# Shaping a minibinder against Clp protease

The target, Clp protease from Methylocapsa palsarum (possibly a single domain): MNFRIVPASGSFGCLFGCGPAIEADGEITDSTPDEFSAFMRANAATRRARPIVFIDSQGGKIAAGMALGRLFRKAGVTTIVARAAPGAFELNPATCYSACVYALMGGAIRIALYQSRIAIHRMFAYDGGSRRFDNGKMASWVKRYASLMGVSPDLVAAAENGTDAIQMLSPIEIVKWRLARIEDSAR

The starting 66-residue minibinder: MVYLFFFFKDKKTGRFFLLYVVVDPEDEDEVVAEIRRIVKENKGDAEKALEEAIKYLEEFKKRKKQ

Predicted complex (target, then binder):
């Protein structure tokens, strides 16, 4: 996953009283939690106040997603499923699939644009280069994580009861399961 | 300290903007009321509302520093 400070042309810096915005995009790998910690150390301004993370990710390793989410919680991050647009203060919709959802849960405040795409699927691990879908052990661990983050474990149950195809979450499901607030208009 | 997130959606283009600030709790109601007034007066023109909101908040910040 790539971490960068959103350019400080006045576009997404806090006007006053808060830290800079961070863009986080790409695959969540086993090294992603350590990369985030290193990024925070290298950018002292991100530690002065609660940072904002714009997240846009197609997923990756679920355990790394939860580890990243724990680091977000420790830092008091606001997670926003959006991407910085070229216009001043402008946002575009983004994606948050699979392991990204578990990182998103770690935000102290969690927000998604109405047009952002959030999706889950059945959990799996690789065993000798082949996929092996979870038999319930990982689901129990991840349900406990979701509950600790203030997210309904029913989200995880829905992922485990689905097919191996990705399941798009509706705005109603996102709010019902307390995954994020949905922003649709000037409110 | 209170974190305020203001989202602006343009009625014609559907473009989204975010403006955020941190204020003292005693100032929250004043700031929220003024931003709501700015949005209402601009009738779905998000870029105009954003520009006016930034100007107001920069002036507000200057007053609080003194």
């Amino acid at each position: 996953m790539n971490f960068r400070i959103v350019p400080a042309s006045g576009s997404f810096g806090c006007l006053f009283g808060c830290g800079p915005a961070i863009e986080a995009d790409g695959e969540i790998t086993d090294s992603t939690p350590d990369e985030f910690s290193a990024f925070m150390r290298a950018n002292a301004a991100t530690r002065r106040a609660r940072p904002i993370v714009f997240i846009d990710s197609q997923g990756g390793k679920i355990a790394a997603g939860m580890a990243l989410g724990r680091l977000f919680r420790k830092a008091g991050v606001t997670t926003i499923v959006a991407r910085a647009a070229p216009g001043a203060f402008e946002l575009n919709p983004a994606t948050c699939y699979s392991a990204c959802v578990y990182a998103l849960m770690g935000g102290a405040i969690r927000i998604a644009l109405y047009q952002s795409r959030i999706a889950i699927h059945r959990m799996f691990a690789y065993d000798g280069g082949s996929r092996r879908f979870d038999n319930g052990k990982m689901a129990s661990w991840v349900k406990r994580y979701a509950s600790l983050m203030g997210v309904s474990p029913d989200l995880v149950a829905a992922a485990e009861n689905g097919t191996d195809a990705i399941q798009m979450l509706s705005p109603i499901e996102i709010v019902k399961w307390r995954l994020a607030r949905i922003e649709d208009s000037a409110r | 300290m209170v974190y305020l997130f203001f989202f602006f959606k343009d009625k014609k283009t559907g473009r989204f903007f975010l403006l955020y600030v941190v204020v003292d709790p005693e100032d929250e109601d004043e700031v929220v009321a003024e931003i709501r007034r700015i949005v209402k007066e601009n009738k779905g023109d998000a870029e105009k509302a954003l520009e006016e909101a930034i100007k107001y908040l920069e002036e507000f910040k200057k007053r609080k520093k003194q």

The site combines target strands, bearing hydrophobic residues such as Ile52, Phe54, Ile111 and Leu113, with loops around Phe12–Cys18 and Ala88–Leu91. The binder faces it with two strands and its second helix.

All structures and outcomes here are computed by a model, and no binding has been measured. Each step mutates the reference, meaning the best design so far, beginning with the starting sequence.

## Strand 2 and its neighbours

Step 1. What do Arg15Ala, Phe17Ala and Val22Ile do in the binder's strand 2?

Prediction: The design is expected to be a weaker binder and is dropped. In the reference, binder Arg15 forms a salt bridge with target Glu90, and binder Phe17 rests against target Phe89 and Glu90. Alanine removes both the charge and the ring, a plausible cause, but the model cannot place this variant reliably.

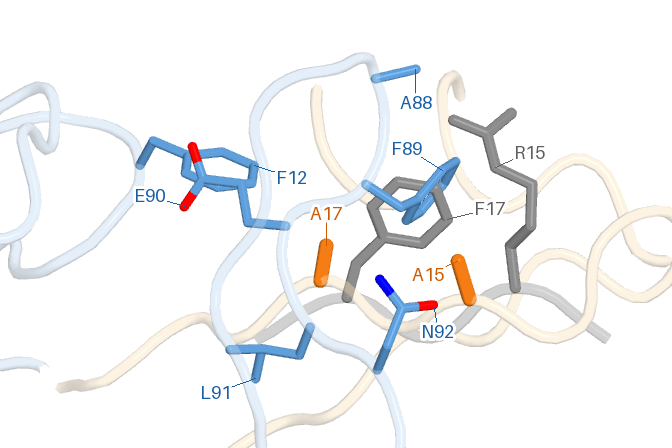
Arg15Ala and Phe17Ala, with old side chains gray and new ones orange, beside target Phe89, Glu90 and Leu91 in blue. Here and below, any dashes link polar atoms that lie close in one sampled model; the text counts only contacts that most of the models share.

Step 2. What does Phe16Ile do alone in the same strand?

Prediction: Binding becomes more likely, by the model, and this is the new reference. Isoleucine keeps the backbone hydrogen bond to target Leu91 and the packing against Leu113, while losing contact with Asp184. Its branched side chain favors strand geometry, which may explain the gain.

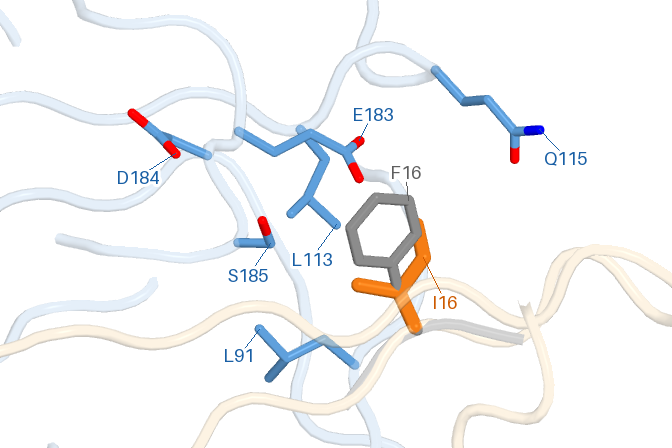
Phe16Ile near target Leu91, Leu113 and Asp184.

Step 3. How do Phe7Trp in strand 1 and Leu18Phe and Val22Lys in strand 2 fare?

Prediction: A far weaker binder is expected, so the reference stays. Binder Trp7 adds target Ile80 to its contacts, but Phe18 loses target Phe54 and Lys22 loses target Cys18. Binder Phe5 and Tyr20 also lose contacts, suggesting that the bulkier residues disturb how both strands sit.

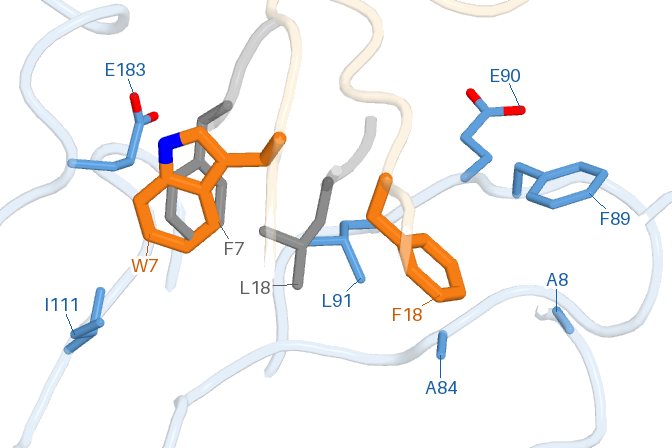
Phe7Trp and Leu18Phe near target Phe89, Leu91 and Ile111.

## Strand 1 and helix 2

Step 4. What follows from Tyr3Pro in strand 1, with Lys61Phe and Lys65Ala in helix 2?

Prediction: This is expected to be a stronger binder, and all three mutations carry forward. Binder Lys61 only grazes target Leu15 and Phe16, whereas Phe61 packs against that phenylalanine. Pro3 gives up most of the tyrosine's contact with target Arg50, and position 65 has no lasting contact either way. The ring-to-ring packing may help, though it is not tested alone.

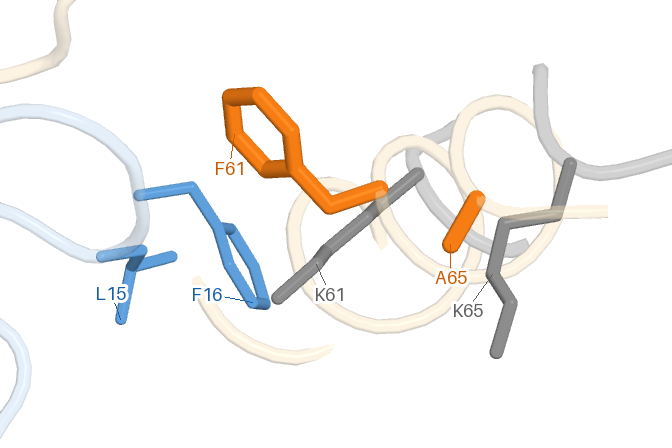
Lys61Phe and Lys65Ala with target Leu15 and Phe16.

Step 5. What about Pro3Asp and Lys9Phe in strand 1, plus Ile16Asn in strand 2?

Prediction: By the model, this variant is less likely to bind, and it is set aside. Binder Asp3 gains a salt bridge to target Arg50, while Phe9 trades one with target Asp184 for packing against Gln115. Asn16 retains the backbone bond to target Leu91, but a polar amide may be a poor match for that leucine and nearby Leu113.

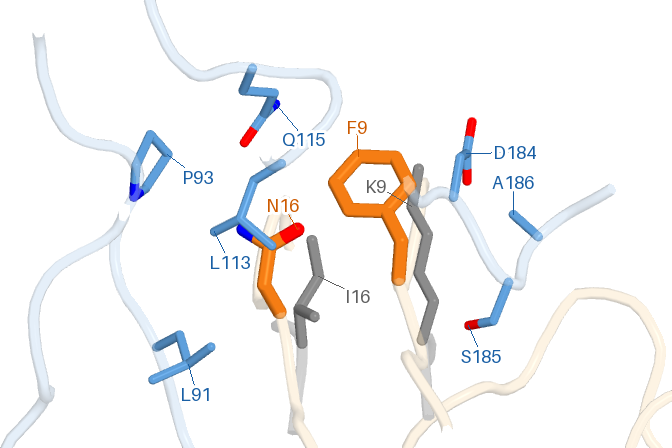
Ile16Asn and Lys9Phe near target Leu91, Leu113, Gln115 and Asp184.

Step 6. How does the design respond to Phe7Tyr and Phe17Ala in the strands, with Glu58Ser in helix 2?

Prediction: It is expected to be a much weaker binder, leaving the reference in place. Binder Phe7 normally meets target Ile111, Leu113 and Glu183, binder Phe17 meets target Phe89 and Glu90, and binder Glu58 has no stable partner. No reliable arrangement emerges for the variant. Phe17Ala is shared with step 1, making the lost ring a suspect, although neither step isolates it.

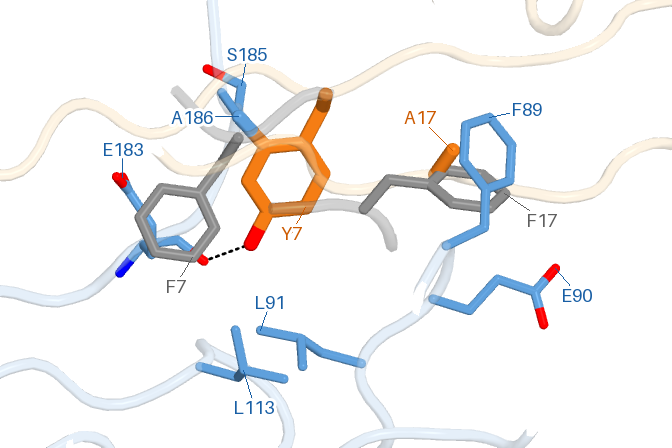
Phe7Tyr and Phe17Ala with target Phe89, Glu90, Leu113 and Glu183.

## The strands facing target Ile52 and Ile111

Step 7. What does Tyr20Pro do in strand 2?

Prediction: The model makes binding more likely, and Pro20 joins the reference. It keeps contact with target Cys18 and Ile52, giving up Cys14 and a hydrogen bond to the Arg50 backbone. Meanwhile, binder Pro3 gains packing against target Ile109, and binder Leu19 against target Phe16. Proline often disrupts strands, but here its compact ring may let the neighbours settle better.

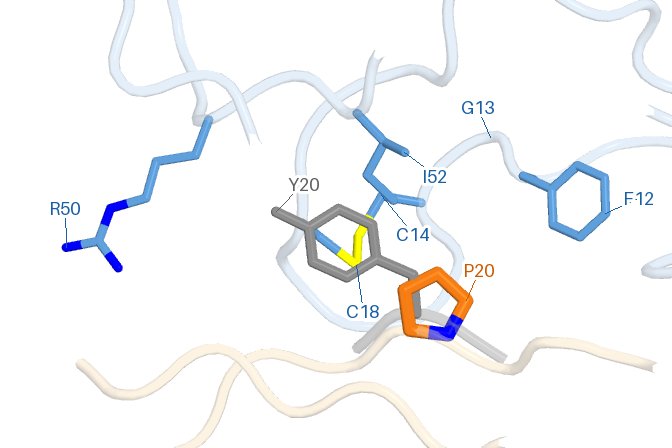
Tyr20Pro near target Cys14, Cys18, Arg50 and Ile52.

Step 8. What happens with Phe5Tyr, Phe6Ala and Phe7Leu along strand 1?

Prediction: A weaker binder is expected, and none is kept. Binder Tyr5 retains its packing and adds a hydrogen bond to target Thr78, while position 6 remains marginal. Leu7 loses target Ile111 and Leu113, keeping only Glu183. That lost hydrophobic coverage may outweigh the new bond.

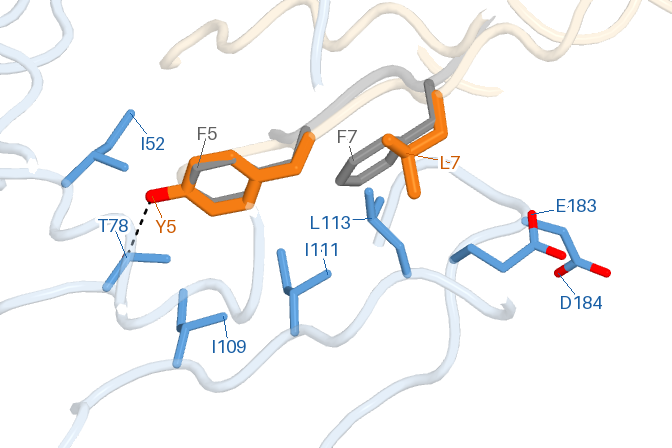
Phe5Tyr and Phe7Leu near target Thr78, Ile111 and Leu113.

Step 9. How do Phe7Tyr in strand 1, Arg36Tyr in helix 1 and Leu57Met in helix 2 combine?

Prediction: The design is far less likely to bind, by the model, and is discarded. Binder Tyr7 leaves target Ile111 and engages Asp184 through Ala186. Tyr36 also meets target Ala186 and removes a positive charge near target Arg187, while Met57 still contacts target Phe16. The shift away from Ile111 is one possible cause.

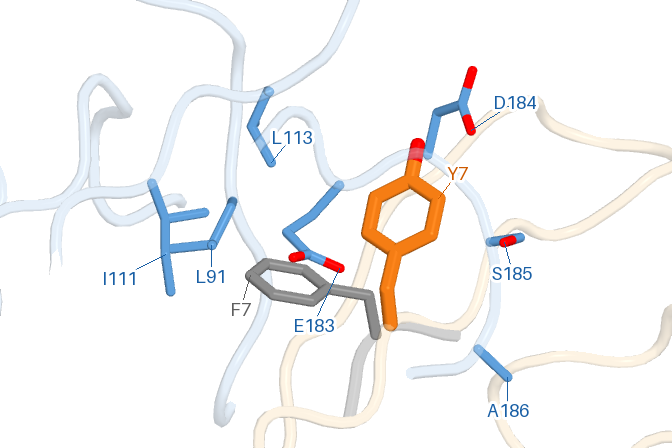
Phe7Tyr near target Ile111, Leu113 and Glu183 through Ala186.

## Around the target's Phe12–Cys18 loop

Step 10. What comes of Pro3Tyr and Val22Met in the strands, with Val32Thr in helix 1?

Prediction: Expected binding is about the same, so the reference holds. Binder Tyr3 exchanges target Ile109 for Cys18, Arg50, Ile52 and a hydrogen bond to the Gly19 backbone. Met22 keeps its backbone bond to target Phe16 but loses Cys18, and Thr32 makes no lasting contact. The gains and losses may cancel.

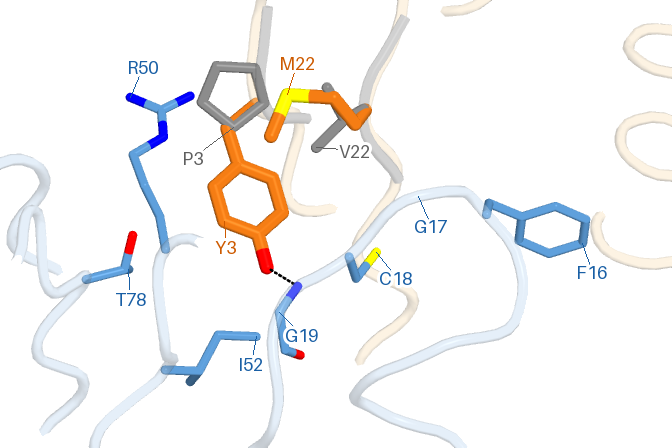
Pro3Tyr and Val22Met near target Phe16, Cys18, Arg50 and Ile52.

Step 11. What do Ile16Gln and Pro20Tyr in strand 2 do alongside Phe61Arg in helix 2?

Prediction: Together they are expected to give a far weaker binder and are not retained. Binder Gln16 and Arg61 keep their positions' partners but bring polar groups to hydrophobic surfaces. Tyr20 forms backbone bonds to target Gly13 and Leu15, and nearby packing shifts from target Phe16 toward Leu15. Reversing step 7 probably contributes, despite the added hydrogen bonds.

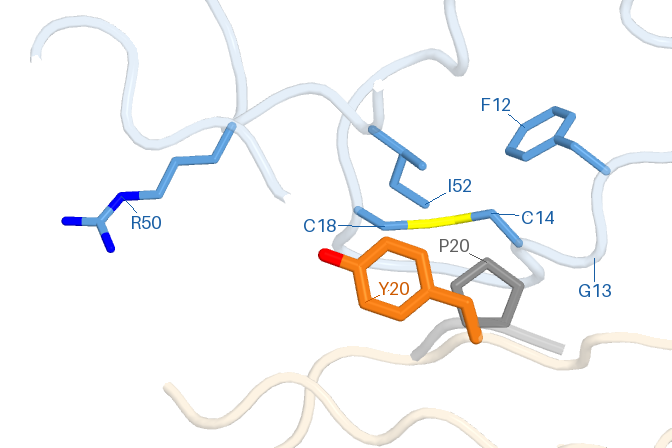
Pro20Tyr near target Gly13, Cys14, Cys18 and Ile52.

Step 12. And Val22Arg in strand 2, with Val32Thr and Phe61Glu in the helices?

Prediction: The model finds binding about as likely as before, and the reference is unchanged. Binder Arg22 still lies against target Gly17 and Cys18 but loses the backbone bond to Phe16. Glu61 still contacts target Phe16, and Thr32 loses a faint contact with target Arg187. The contacts do not explain this tolerance, which suggests that position 61 can do without a ring.

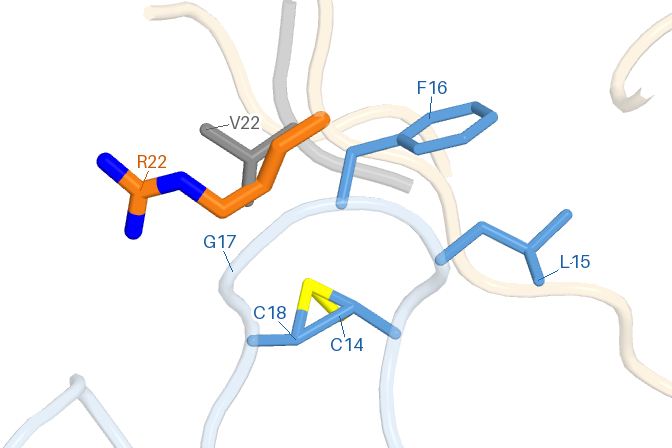
Val22Arg beside target Phe16, Gly17 and Cys18.

Step 13. What is the effect of Met1Gly at the binder's tip, Val21Ala in strand 2 and Glu58Ile in helix 2?

Prediction: A stronger binder is expected, and it becomes the reference. Binder Gly1 only brushes target Arg50, and Ala21 has less contact with target Phe16 than valine does. Position 58 still meets that ring, now with a hydrophobic side chain that may suit it better. Binder Arg36 also no longer sits near the like charge of target Arg187. No single mutation can take the credit.

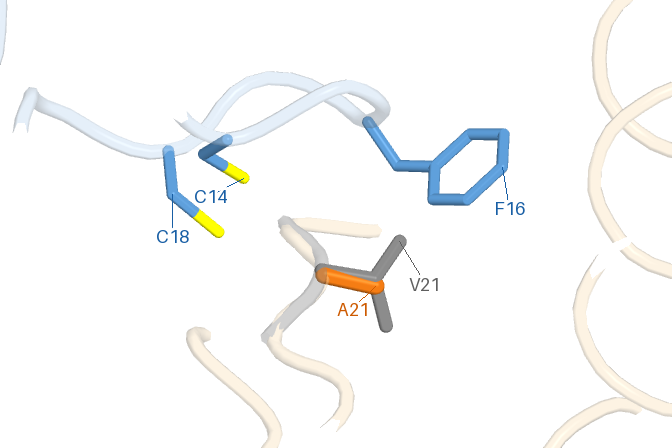
Val21Ala near target Cys14, Phe16 and Cys18.

## The patch around target Leu91 and Ile111

Step 14. How do Phe7Tyr and Leu18His in the strands fare with Leu57Phe in helix 2?

Prediction: Binding is much less likely, by the model, so the reference stays. Binder Tyr7 again loses target Ile111. His18 gains a hydrogen bond to the target's Ala88 backbone, but loses Phe12 and puts a polar ring against Phe54 and Leu91. Position 57 switches from target Phe16 to Leu15, and binder Val22 loses its backbone bond to that loop. Any of these could contribute.

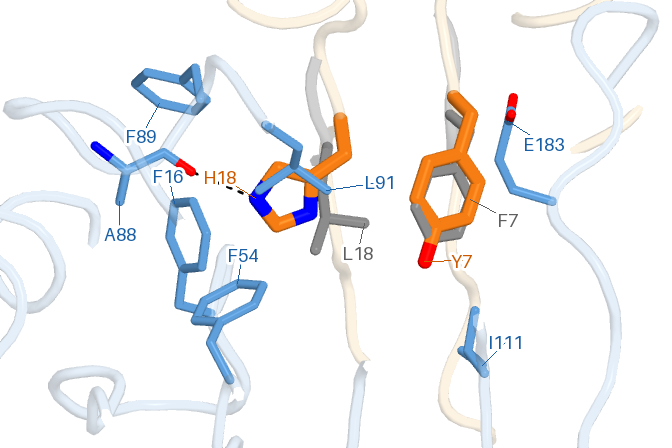
Phe7Tyr and Leu18His near target Phe54, Ala88, Leu91 and Ile111.

Step 15. What does Phe7Ile do alone in strand 1?

Prediction: The variant is expected to be a weaker binder and is not adopted. Like leucine in step 8, isoleucine keeps target Glu183 but loses Ile111 and Leu113. Hydrophobic character alone seems insufficient without phenylalanine's reach.

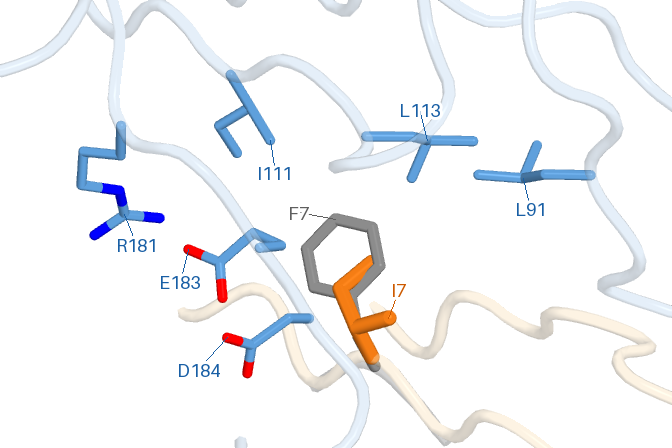
Phe7Ile near target Ile111, Leu113 and Glu183.

## The whole interface

The best design comes from step 13: GVPLFFFFKDKKTGRIFLLPAVVDPEDEDEVVAEIRRIVKENKGDAEKALEEAIKYLIEFFKRKAQ

It carries Met1Gly, Tyr3Pro, Phe16Ile, Tyr20Pro, Val21Ala, Glu58Ile, Lys61Phe and Lys65Ala. The model is confident of its interface and finds it far more likely to bind than the starting design.

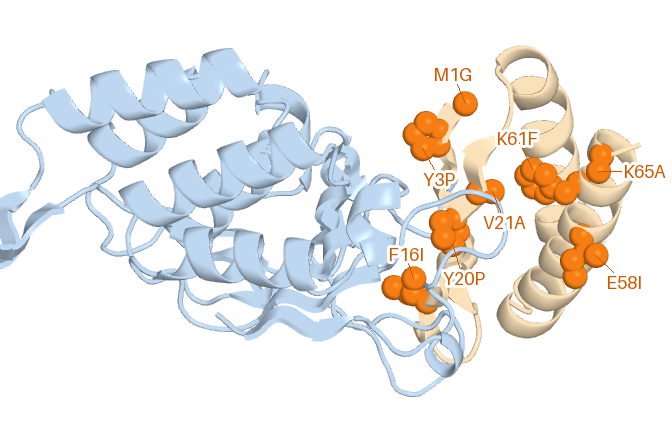
The final complex, with the target pale blue, the binder pale orange and side chains that differ from the start as orange spheres.

## What this target wants

The predictions favor two binder strands presenting hydrophobic side chains of well-matched size. On strand 1, Phe5 covers target Ile52, Thr78, Ile109 and Ile111, while Phe7 spans target Ile111, Leu113 and Glu183. Every variant replacing Phe7 fares worse, although only isoleucine is tested alone.

On strand 2, positions 16, 18 and 22 form backbone hydrogen bonds to the target's loops. Branched Ile16 and compact Pro20 have the clearest support, each from a single mutation. Combined mutations suggest keeping positive Arg15, aromatic Phe17 and aliphatic Leu18. Helix 2 supplies Leu50 and Ile54 against target Phe89, and Leu57, Ile58 and Phe61 against target Phe16. Binder positions 3, 22 and 61 show some tolerance.

The predictions argue against stripping the ring from binder position 17, placing polar side chains at 16 or 18, or trading hydrophobic fit for an extra hydrogen bond.